Researcher: The target is an HTH gntR-type domain-containing protein from Actinomycetes.

Target sequence: MGEIDLDGPEPLFEQVAAAITRRIAAGTYQVGRRIPAVRAIADEFGVSQSTAEAAVRLLRERGLTRATHGRGTFVIAKPEEPAADA

Starting nanobody sequence: ELQLVESGGGLVQAGGSLTVSCAASGFTFSTGYTGWSRQAPGKERELVAAILPGGYLVYADTVKGRFTISRDNAKNTLYLQMNSLKPEDTAMYYCAAMLSPGGRNDPNYYTYWGQGTQVTVSG

Predicted starting complex, target first:
Amino acid sequence: MGEIDLDGPEPLFEQVAAAITRRIAAGTYQVGRRIPAVRAIADEFGVSQSTAEAAVRLLRERGLTRATHGRGTFVIAKPEEPAADA
Amino acid sequence: ELQLVESGGGLVQAGGSLTVSCAASGFTFSTGYTGWSRQAPGKERELVAAILPGGYLVYADTVKGRFTISRDNAKNTLYLQMNSLKPEDTAMYYCAAMLSPGGRNDPNYYTYWGQGTQVTVSG
């Protein structure tokens, strides 16, 4: 709930993807480990399953996760913080 | 109209450096996902580097430590600095941006690609 701004301008699926990205960056989901399944993501964030599916697809296309056949979705990269401002 | 135009590709010797650029028109890089992918003949297109919302950076393992993605918002231009180039980096390099034109509950999005710029590493 607190990670999603239901009244904000950004699409919900992007907000869900951003929240999971922050968790990967913080080490909550470590490289080589699973993220929650789509249904668990939808339940946690209070979004539809198609919204959660789009978020998970987005994480894969952005190089953060890989779907495995029958084994779930695994983290494959930890995002890097940008360099500090000059 | 939305356009992404890559430039700066060319022939470079192994161990060398090259910077490719992507100029955008019809939208602004500063608000969303943008990144570089590459495709060698007979291979699938693969992500090379991306800037995510929130400013996070993602790199493919094969380029980590050698390539640097950056964005110049004033010029609306995305860059990829490629150092320590290897023959395996030879590919067509494509700029991409993602747009989500639907409403808040719409999970649809579109990825726009440039025409690509060829990088050839001889060596």
């Amino acid at each position: 709930m607190g990670e999603i701004d239901l009244d904000g301008p950004e699409p919900l699926f992007e907000q869900v993807a951003a929240a999971i990205t922050r968790r990967i960056a913080a080490g909550t989901y470590q490289v080589g480990r699973r993220i929650p399944a789509v249904r668990a993501i939808a339940d946690e964030f209070g979004v539809s399953q198609s919204t959660a599916e789009a978020a998970v697809r987005l994480l894969r296309e952005r190089g953060l996760t890989r779907a495995t056949h029958g084994r779930g979705t695994f983290v494959i990269a930890k995002p890097e913080e940008p360099a500090a401002d000059a | 109209e939305l356009q992404l135009v890559e430039s700066g590709g060319g022939l470079v010797q192994a161990g060398g450096s090259l910077t490719v650029s992507c100029a955008a028109s019809g939208f602004t890089f500063s608000t969303g996902y943008t990144g570089w992918s590459r495709q060698a003949p007979g291979k699938e297109r693969e992500l090379v580097a991306a800037i995510l919302p929130g400013g996070y950076l993602v790199y493919a393992d094969t380029v980590k430590g050698r390539f640097t993605i950056s964005r110049d918002n004033a010029k609306n231009t995305l860059y990829l600095q490629m150092n320590s180039l290897k023959p395996e980096d030879t590919a067509m390099y494509y700029c991409a941006a993602m747009l989500s034109p639907g409403g808040r509950n719409d999970p649809n999005y579109y990825t726009y690609w440039g025409q690509g710029t060829q990088v050839t590493v001889s060596g």

Modeller: All structures and outcomes here are computed predictions about the interface, not measurements.

Researcher: Numbering sequentially along each chain, the first change to the binder is Tyr109Val in CDR3. The tyrosine lies against target Phe13, Leu58 and Glu61 and hydrogen-bonds to Arg57 and Glu61. What happens?

Modeller: Predicted affinity falls, so the starting design remains the reference, our best so far. Valine still touches target Phe13 and Leu58 but makes neither hydrogen bond. It is probably too short to cover this patch.

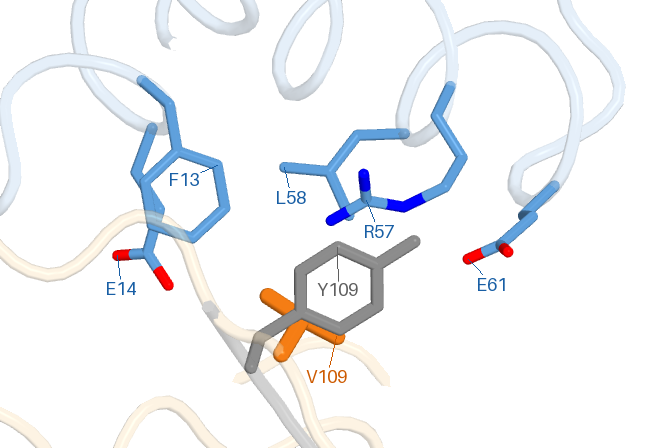
Tyr109Val, with the old side chain gray, the new one orange, and target residues including Phe13, Leu58 and Glu61 blue. Each close-up shows one of several predicted models, with close polar atoms joined by dashes; the text counts only contacts that most of the models share.

Researcher: What about Met98Arg with Pro107Leu? In CDR3, the methionine touches target Leu58 and the proline target Ser50.

Modeller: The pair ranks far lower, and the binder cannot be placed reliably. A charge beside a hydrophobic patch or a reshaped loop could be responsible, but the two changes cannot be separated.

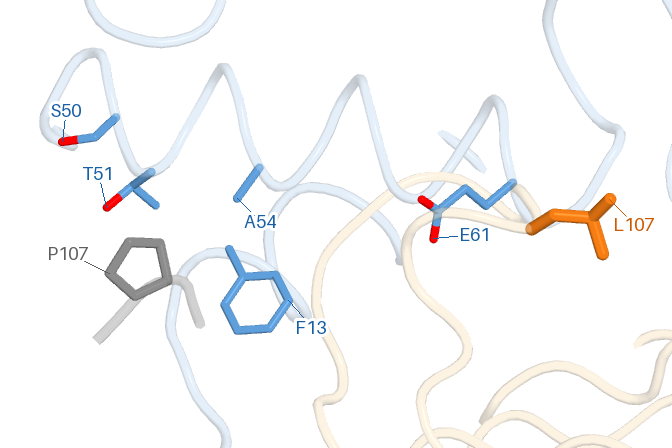
Pro107Leu overlaid on the reference pose, near target Ser50, Thr51 and Ala54.

Researcher: Next come Pro53Gln and Arg104Trp. The CDR2 proline rests on target Arg62. The CDR3 arginine touches target Leu6, Asp7 and Leu12, hydrogen-bonds to the backbone of Leu6 and Gly8, and pairs its own backbone with Leu12.

Modeller: Predicted affinity falls steeply, with no dependable structure for the complex. Tryptophan probably cannot reproduce arginine's hydrogen bonds, though losing the proline may also matter.

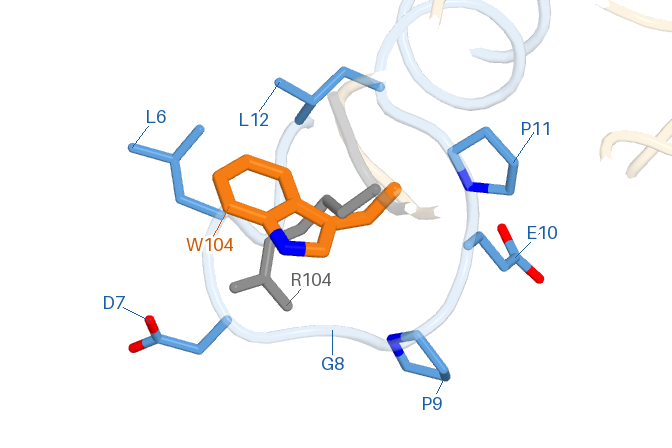
Arg104Trp beside the target loop from Leu6 to Leu12.

Researcher: And Arg104Tyr with Asn105Ser? The arginine holds that same loop, while the asparagine only grazes target Leu12 and Thr51.

Modeller: This ranks far lower too, and its placement is uncertain. Losing arginine is common to both rounds, which makes it a suspect, although neither isolates it.

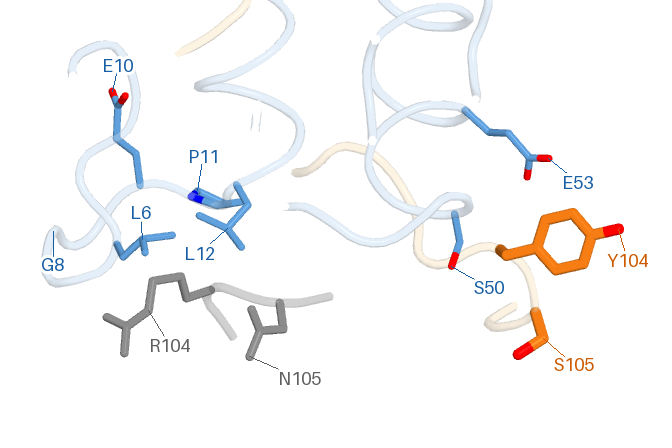
Arg104Tyr and Asn105Ser overlaid on the reference pose, near target Leu6, Leu12 and Ser50.

Researcher: How does Val58Leu fare? This CDR2 valine sits against target Gly63, Leu64 and Pro79.

Modeller: It ranks higher and becomes the reference. Leucine keeps target Leu64 and trades the other contacts for Ala77, so its longer reach may suit this nonpolar surface. Contacts shift elsewhere too: binder Met98 moves from target Leu58 to Glu61, and binder Ser100 settles against target Glu14.

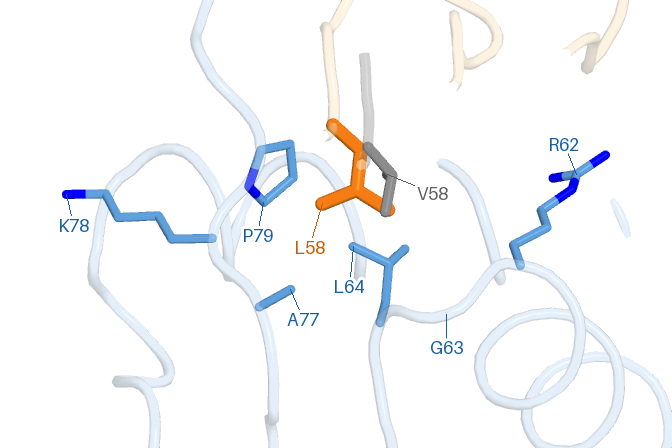
Val58Leu near target Gly63, Leu64, Ala77 and Pro79.

Researcher: What does Leu58Phe do, replacing the leucine that now touches target Leu64 and Ala77?

Modeller: Predicted affinity falls sharply. The ring touches target Gly63 and Ala77 but leaves Leu64, and binder Ser100 loses its hydrogen bond to target Glu14. The extra bulk may shift the whole binder. Leucine stays.

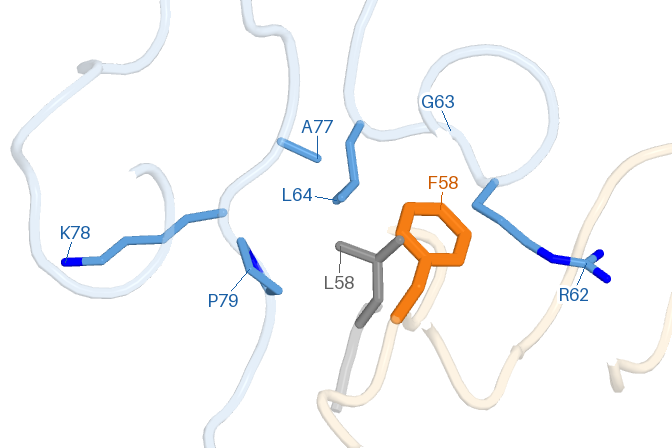
Leu58Phe near target Gly63, Leu64 and Ala77.

Researcher: Now Arg104Ser alone. In the reference, the arginine hydrogen-bonds to the backbone of target Leu6, lies against Leu12 and pairs backbones with it.

Modeller: The design ranks lower. Serine preserves only the backbone pairing, which suggests that arginine's long side chain contributes by reaching target Leu6 and covering Leu12.

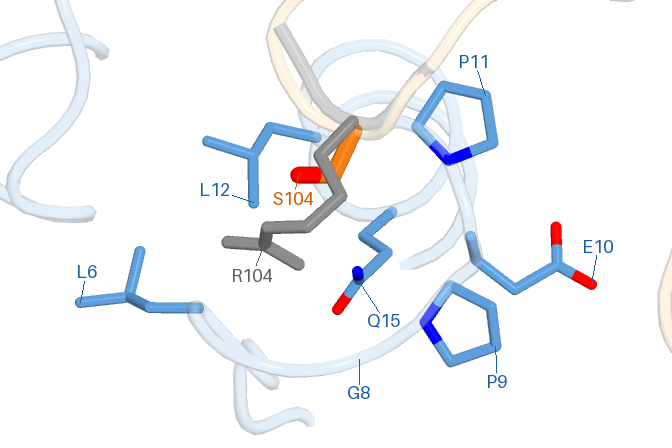
Arg104Ser near target Leu6, Gly8 and Leu12.

Researcher: What about Pro107Val? The proline's backbone currently hydrogen-bonds to target Arg57.

Modeller: Predicted affinity rises, and valine joins the reference. The backbone bond survives, and the side chain now meets target Ala54. That small hydrophobic contact on the helix plausibly explains the gain.

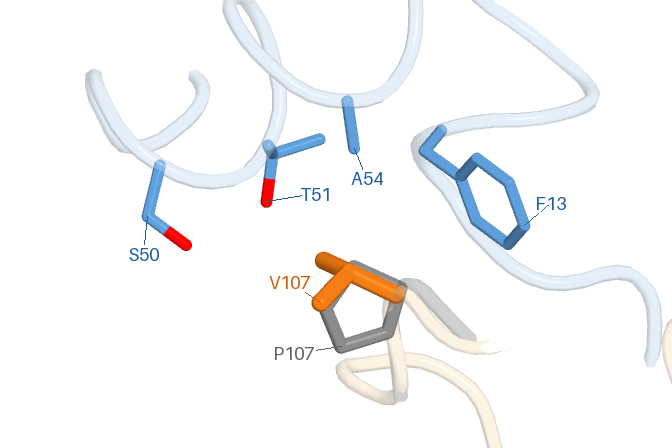
Pro107Val near target Phe13, Ser50 and Ala54.

Researcher: Ser100Asp changes a CDR3 serine that touches target Phe13 and Glu14 and hydrogen-bonds to the latter. What follows?

Modeller: A large fall in predicted affinity. Aspartate loses those contacts and puts a negative charge near target Glu14, probably exchanging a hydrogen bond for repulsion.

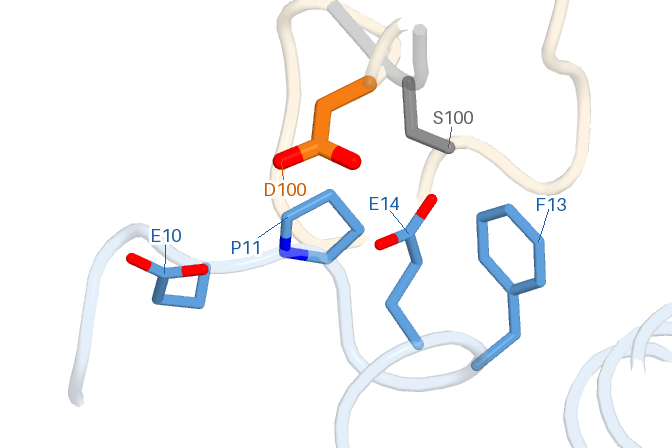
Ser100Asp near target Phe13 and Glu14.

Researcher: And Gly102Ala, where the CDR3 glycine just brushes target Pro11?

Modeller: It ranks lower. Alanine finds no consistent contact, and binder Ser100 no longer nestles against target Phe13 and Glu14. Glycine may allow a loop shape that positions the serine.

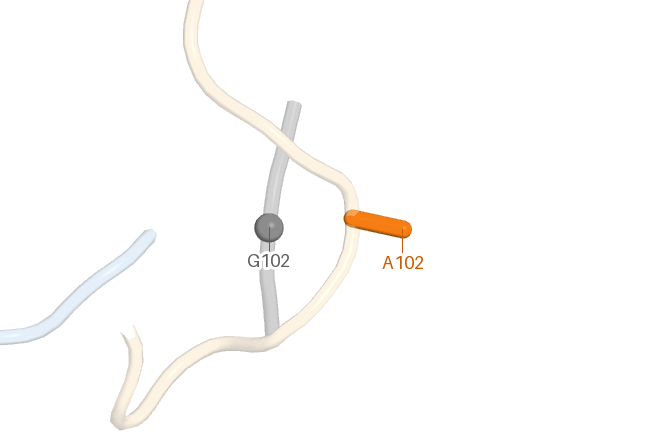
Gly102Ala, with no target residue close enough to draw.

Researcher: In CDR2, Leu52Phe replaces a leucine touching target Leu64 and Pro79. How does it rank?

Modeller: About level, so the reference stands. Phenylalanine contacts target Thr21, Arg62 and Leu64 but not Pro79, while binder Leu58 loses target Leu64. The gains and losses may cancel.

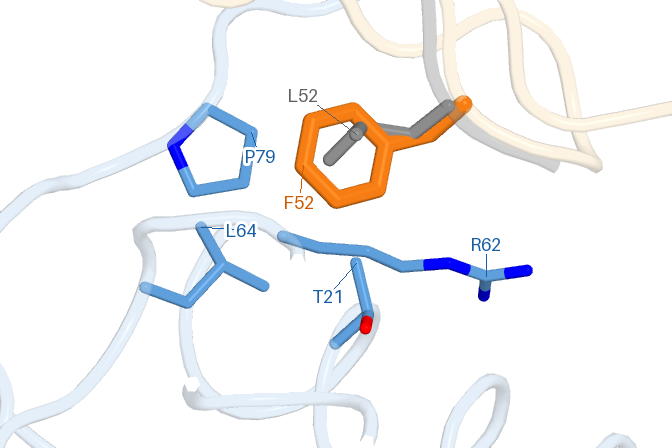
Leu52Phe among target Thr21, Arg62, Leu64 and Pro79.

Researcher: What of Gly55Val? This CDR2 glycine makes only glancing contact with target Pro82.

Modeller: Predicted affinity falls. Valine makes fuller contact with target Pro82, so the contacts do not explain the result. Perhaps the turn accommodates a branched residue poorly.

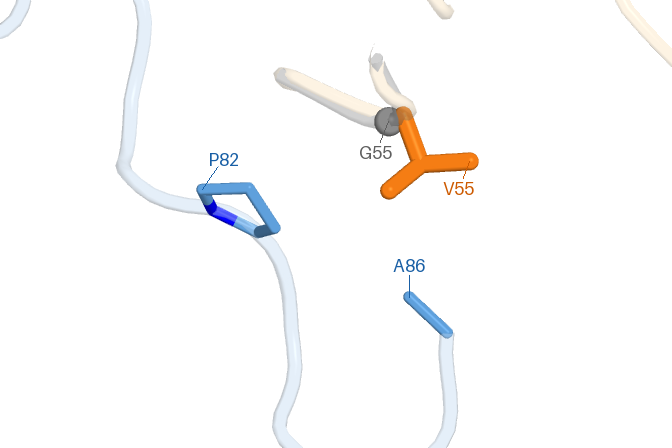
Gly55Val near target Pro82 and Ala86.

Researcher: This round combines Met98Ile and Tyr109Phe. In the current reference, the methionine touches target Glu61 and Arg62, and the tyrosine target Phe13 and Leu58.

Modeller: Together they rank higher, and both are carried forward. Isoleucine keeps methionine's contacts, phenylalanine adds target Arg57 and Glu61 to tyrosine's, and binder Thr111 gains a hydrogen bond to target Glu61. The tyrosine's original hydrogen bonds are already absent in the reference, so dropping its hydroxyl may cost little and let the ring sit closer. Neither change can take the credit alone.

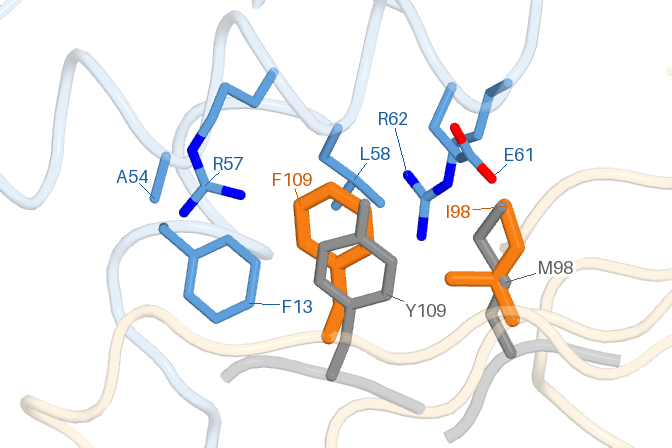
Met98Ile and Tyr109Phe near target Phe13, Arg57, Leu58, Glu61 and Arg62.

Researcher: What happens with Leu52Asn? The leucine now rests on target Leu64.

Modeller: It ranks far lower, and no trustworthy pose emerges. Since phenylalanine is tolerated here, the likely problem is putting a polar amide against a hydrophobic surface.

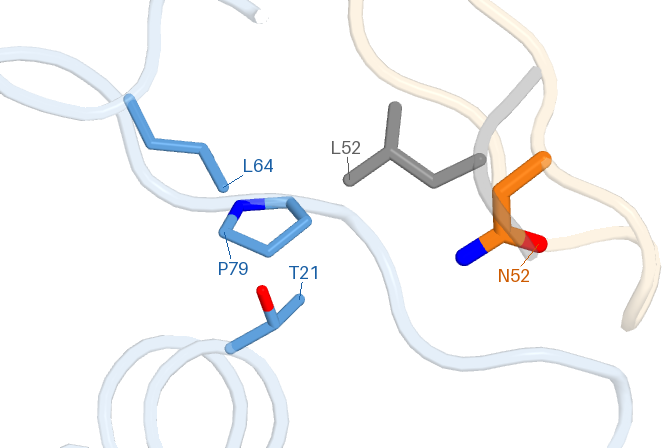
Leu52Asn overlaid on the reference pose, near target Thr21, Leu64 and Pro79.

Researcher: And Thr34Ser in CDR1, where the threonine has no lasting contact with the target?

Modeller: Predicted affinity is essentially unchanged, and threonine stays. Serine makes no regular contact either, so the lost methyl group seems to matter little to the interface.

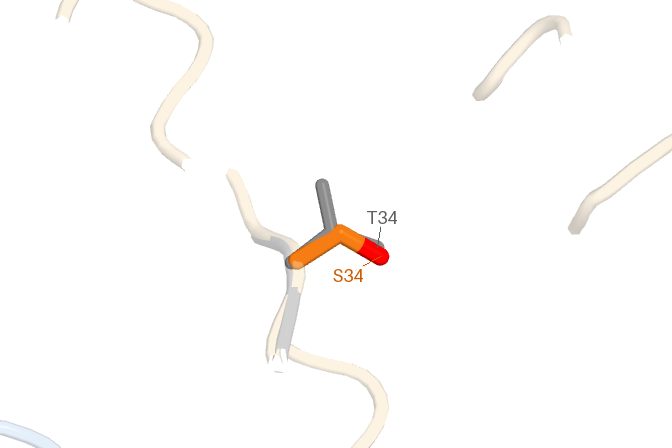
Thr34Ser, with no target residue near enough to show.

Researcher: Consider Val107Phe with Phe109Tyr. The valine touches target Ser50 and Ala54, its backbone bonded to Arg57. The phenylalanine covers target Phe13, Arg57, Leu58 and Glu61.

Modeller: The pair ranks lower. Both positions lose target Arg57 while keeping their other contacts. Added bulk may lift the loop from that part of the helix, though either change could be responsible.

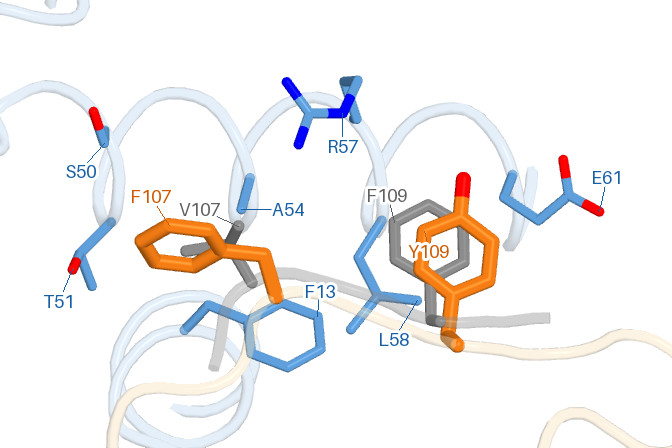
Val107Phe and Phe109Tyr near target Phe13, Ala54, Arg57 and Glu61.

Researcher: How about Ser100Arg? The serine still touches target Phe13 and Glu14 and hydrogen-bonds to the glutamate.

Modeller: Predicted affinity falls. Arginine forms a salt bridge with target Glu14, but loses Phe13 and brings its positive charge near target Arg62. Those costs probably outweigh the new attraction.

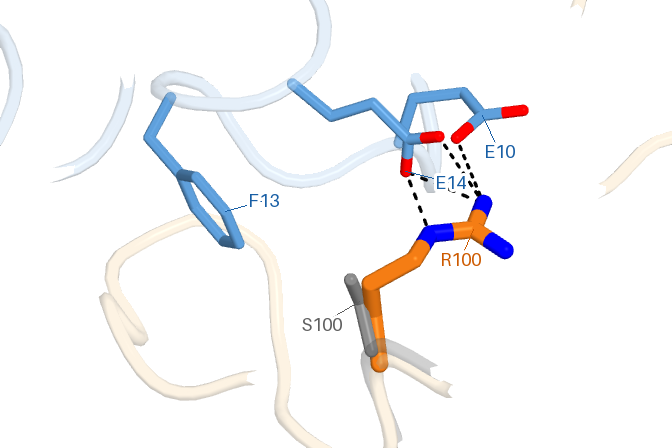
Ser100Arg near target Glu10, Phe13 and Glu14.

Researcher: And Leu58Ile with Val107Thr? The leucine contacts target Leu64 and Ala77, and the valine target Ser50 and Ala54, with its backbone bond to Arg57.

Modeller: They rank about the same as the reference and are not kept. Isoleucine retains target Leu64, and threonine retains target Ala54 and the backbone bond. Contacts with target Ala77 and Ser50 disappear, but these similarly sized residues seem to preserve enough of the fit.

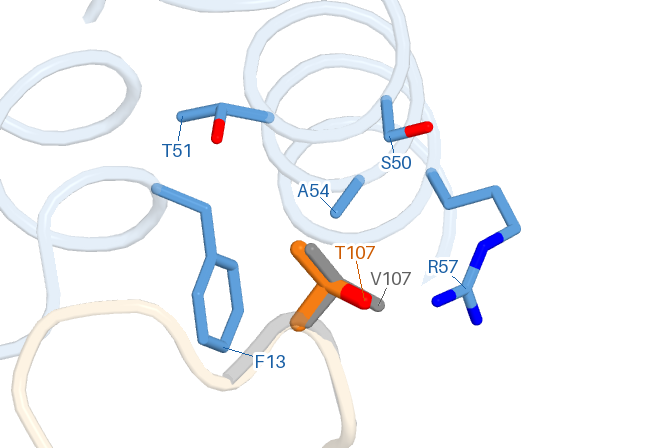
Val107Thr near target Ser50, Ala54 and Arg57.

Researcher: Which design is best overall?

Modeller: The one carrying Val58Leu, Met98Ile, Pro107Val and Tyr109Phe. It ranks far higher than the start, and its interface is predicted with confidence.

Final sequence: ELQLVESGGGLVQAGGSLTVSCAASGFTFSTGYTGWSRQAPGKERELVAAILPGGYLLYADTVKGRFTISRDNAKNTLYLQMNSLKPEDTAMYYCAAILSPGGRNDVNFYTYWGQGTQVTVSG

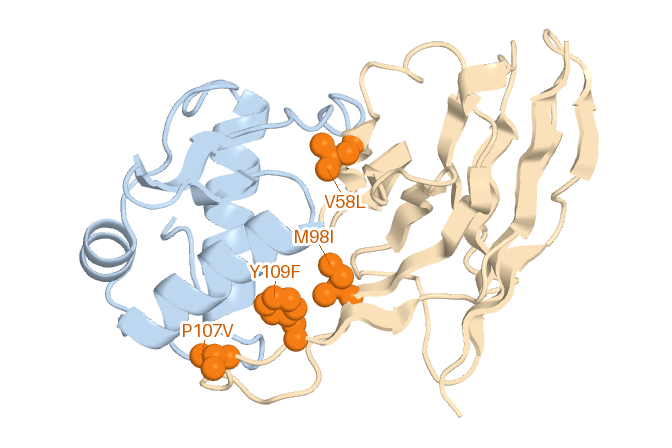
The whole final complex, with the target pale blue, the binder pale orange and the side chains that differ from the start as orange spheres.

Researcher: What does this target want from a binder?

Modeller: In CDR3, the predictions favor arginine at 104 to hold the target loop at Leu6 and the neighboring Leu12, and a small, neutral hydrogen-bond donor at 100 facing target Glu14. Along the target helix from Ser50 to Arg62, they favor a compact branched residue at 107 and an aromatic ring at 109, best as phenylalanine together with isoleucine at 98.

In CDR2, they favor hydrophobic side chains around target Leu64: leucine or phenylalanine at 52, and something leucine-sized at 58. Binder Tyr33 and Pro53 also rest on target Arg62, while binder Tyr56, Leu57 and Tyr59 engage the target stretch from Pro79 to Pro82, though no round isolates their contributions.

The predictions argue against either charge at 100, a polar amide at 52, an aromatic ring at 58, much shorter side chains at 104 or 109, and replacing the glycines at 55 and 102.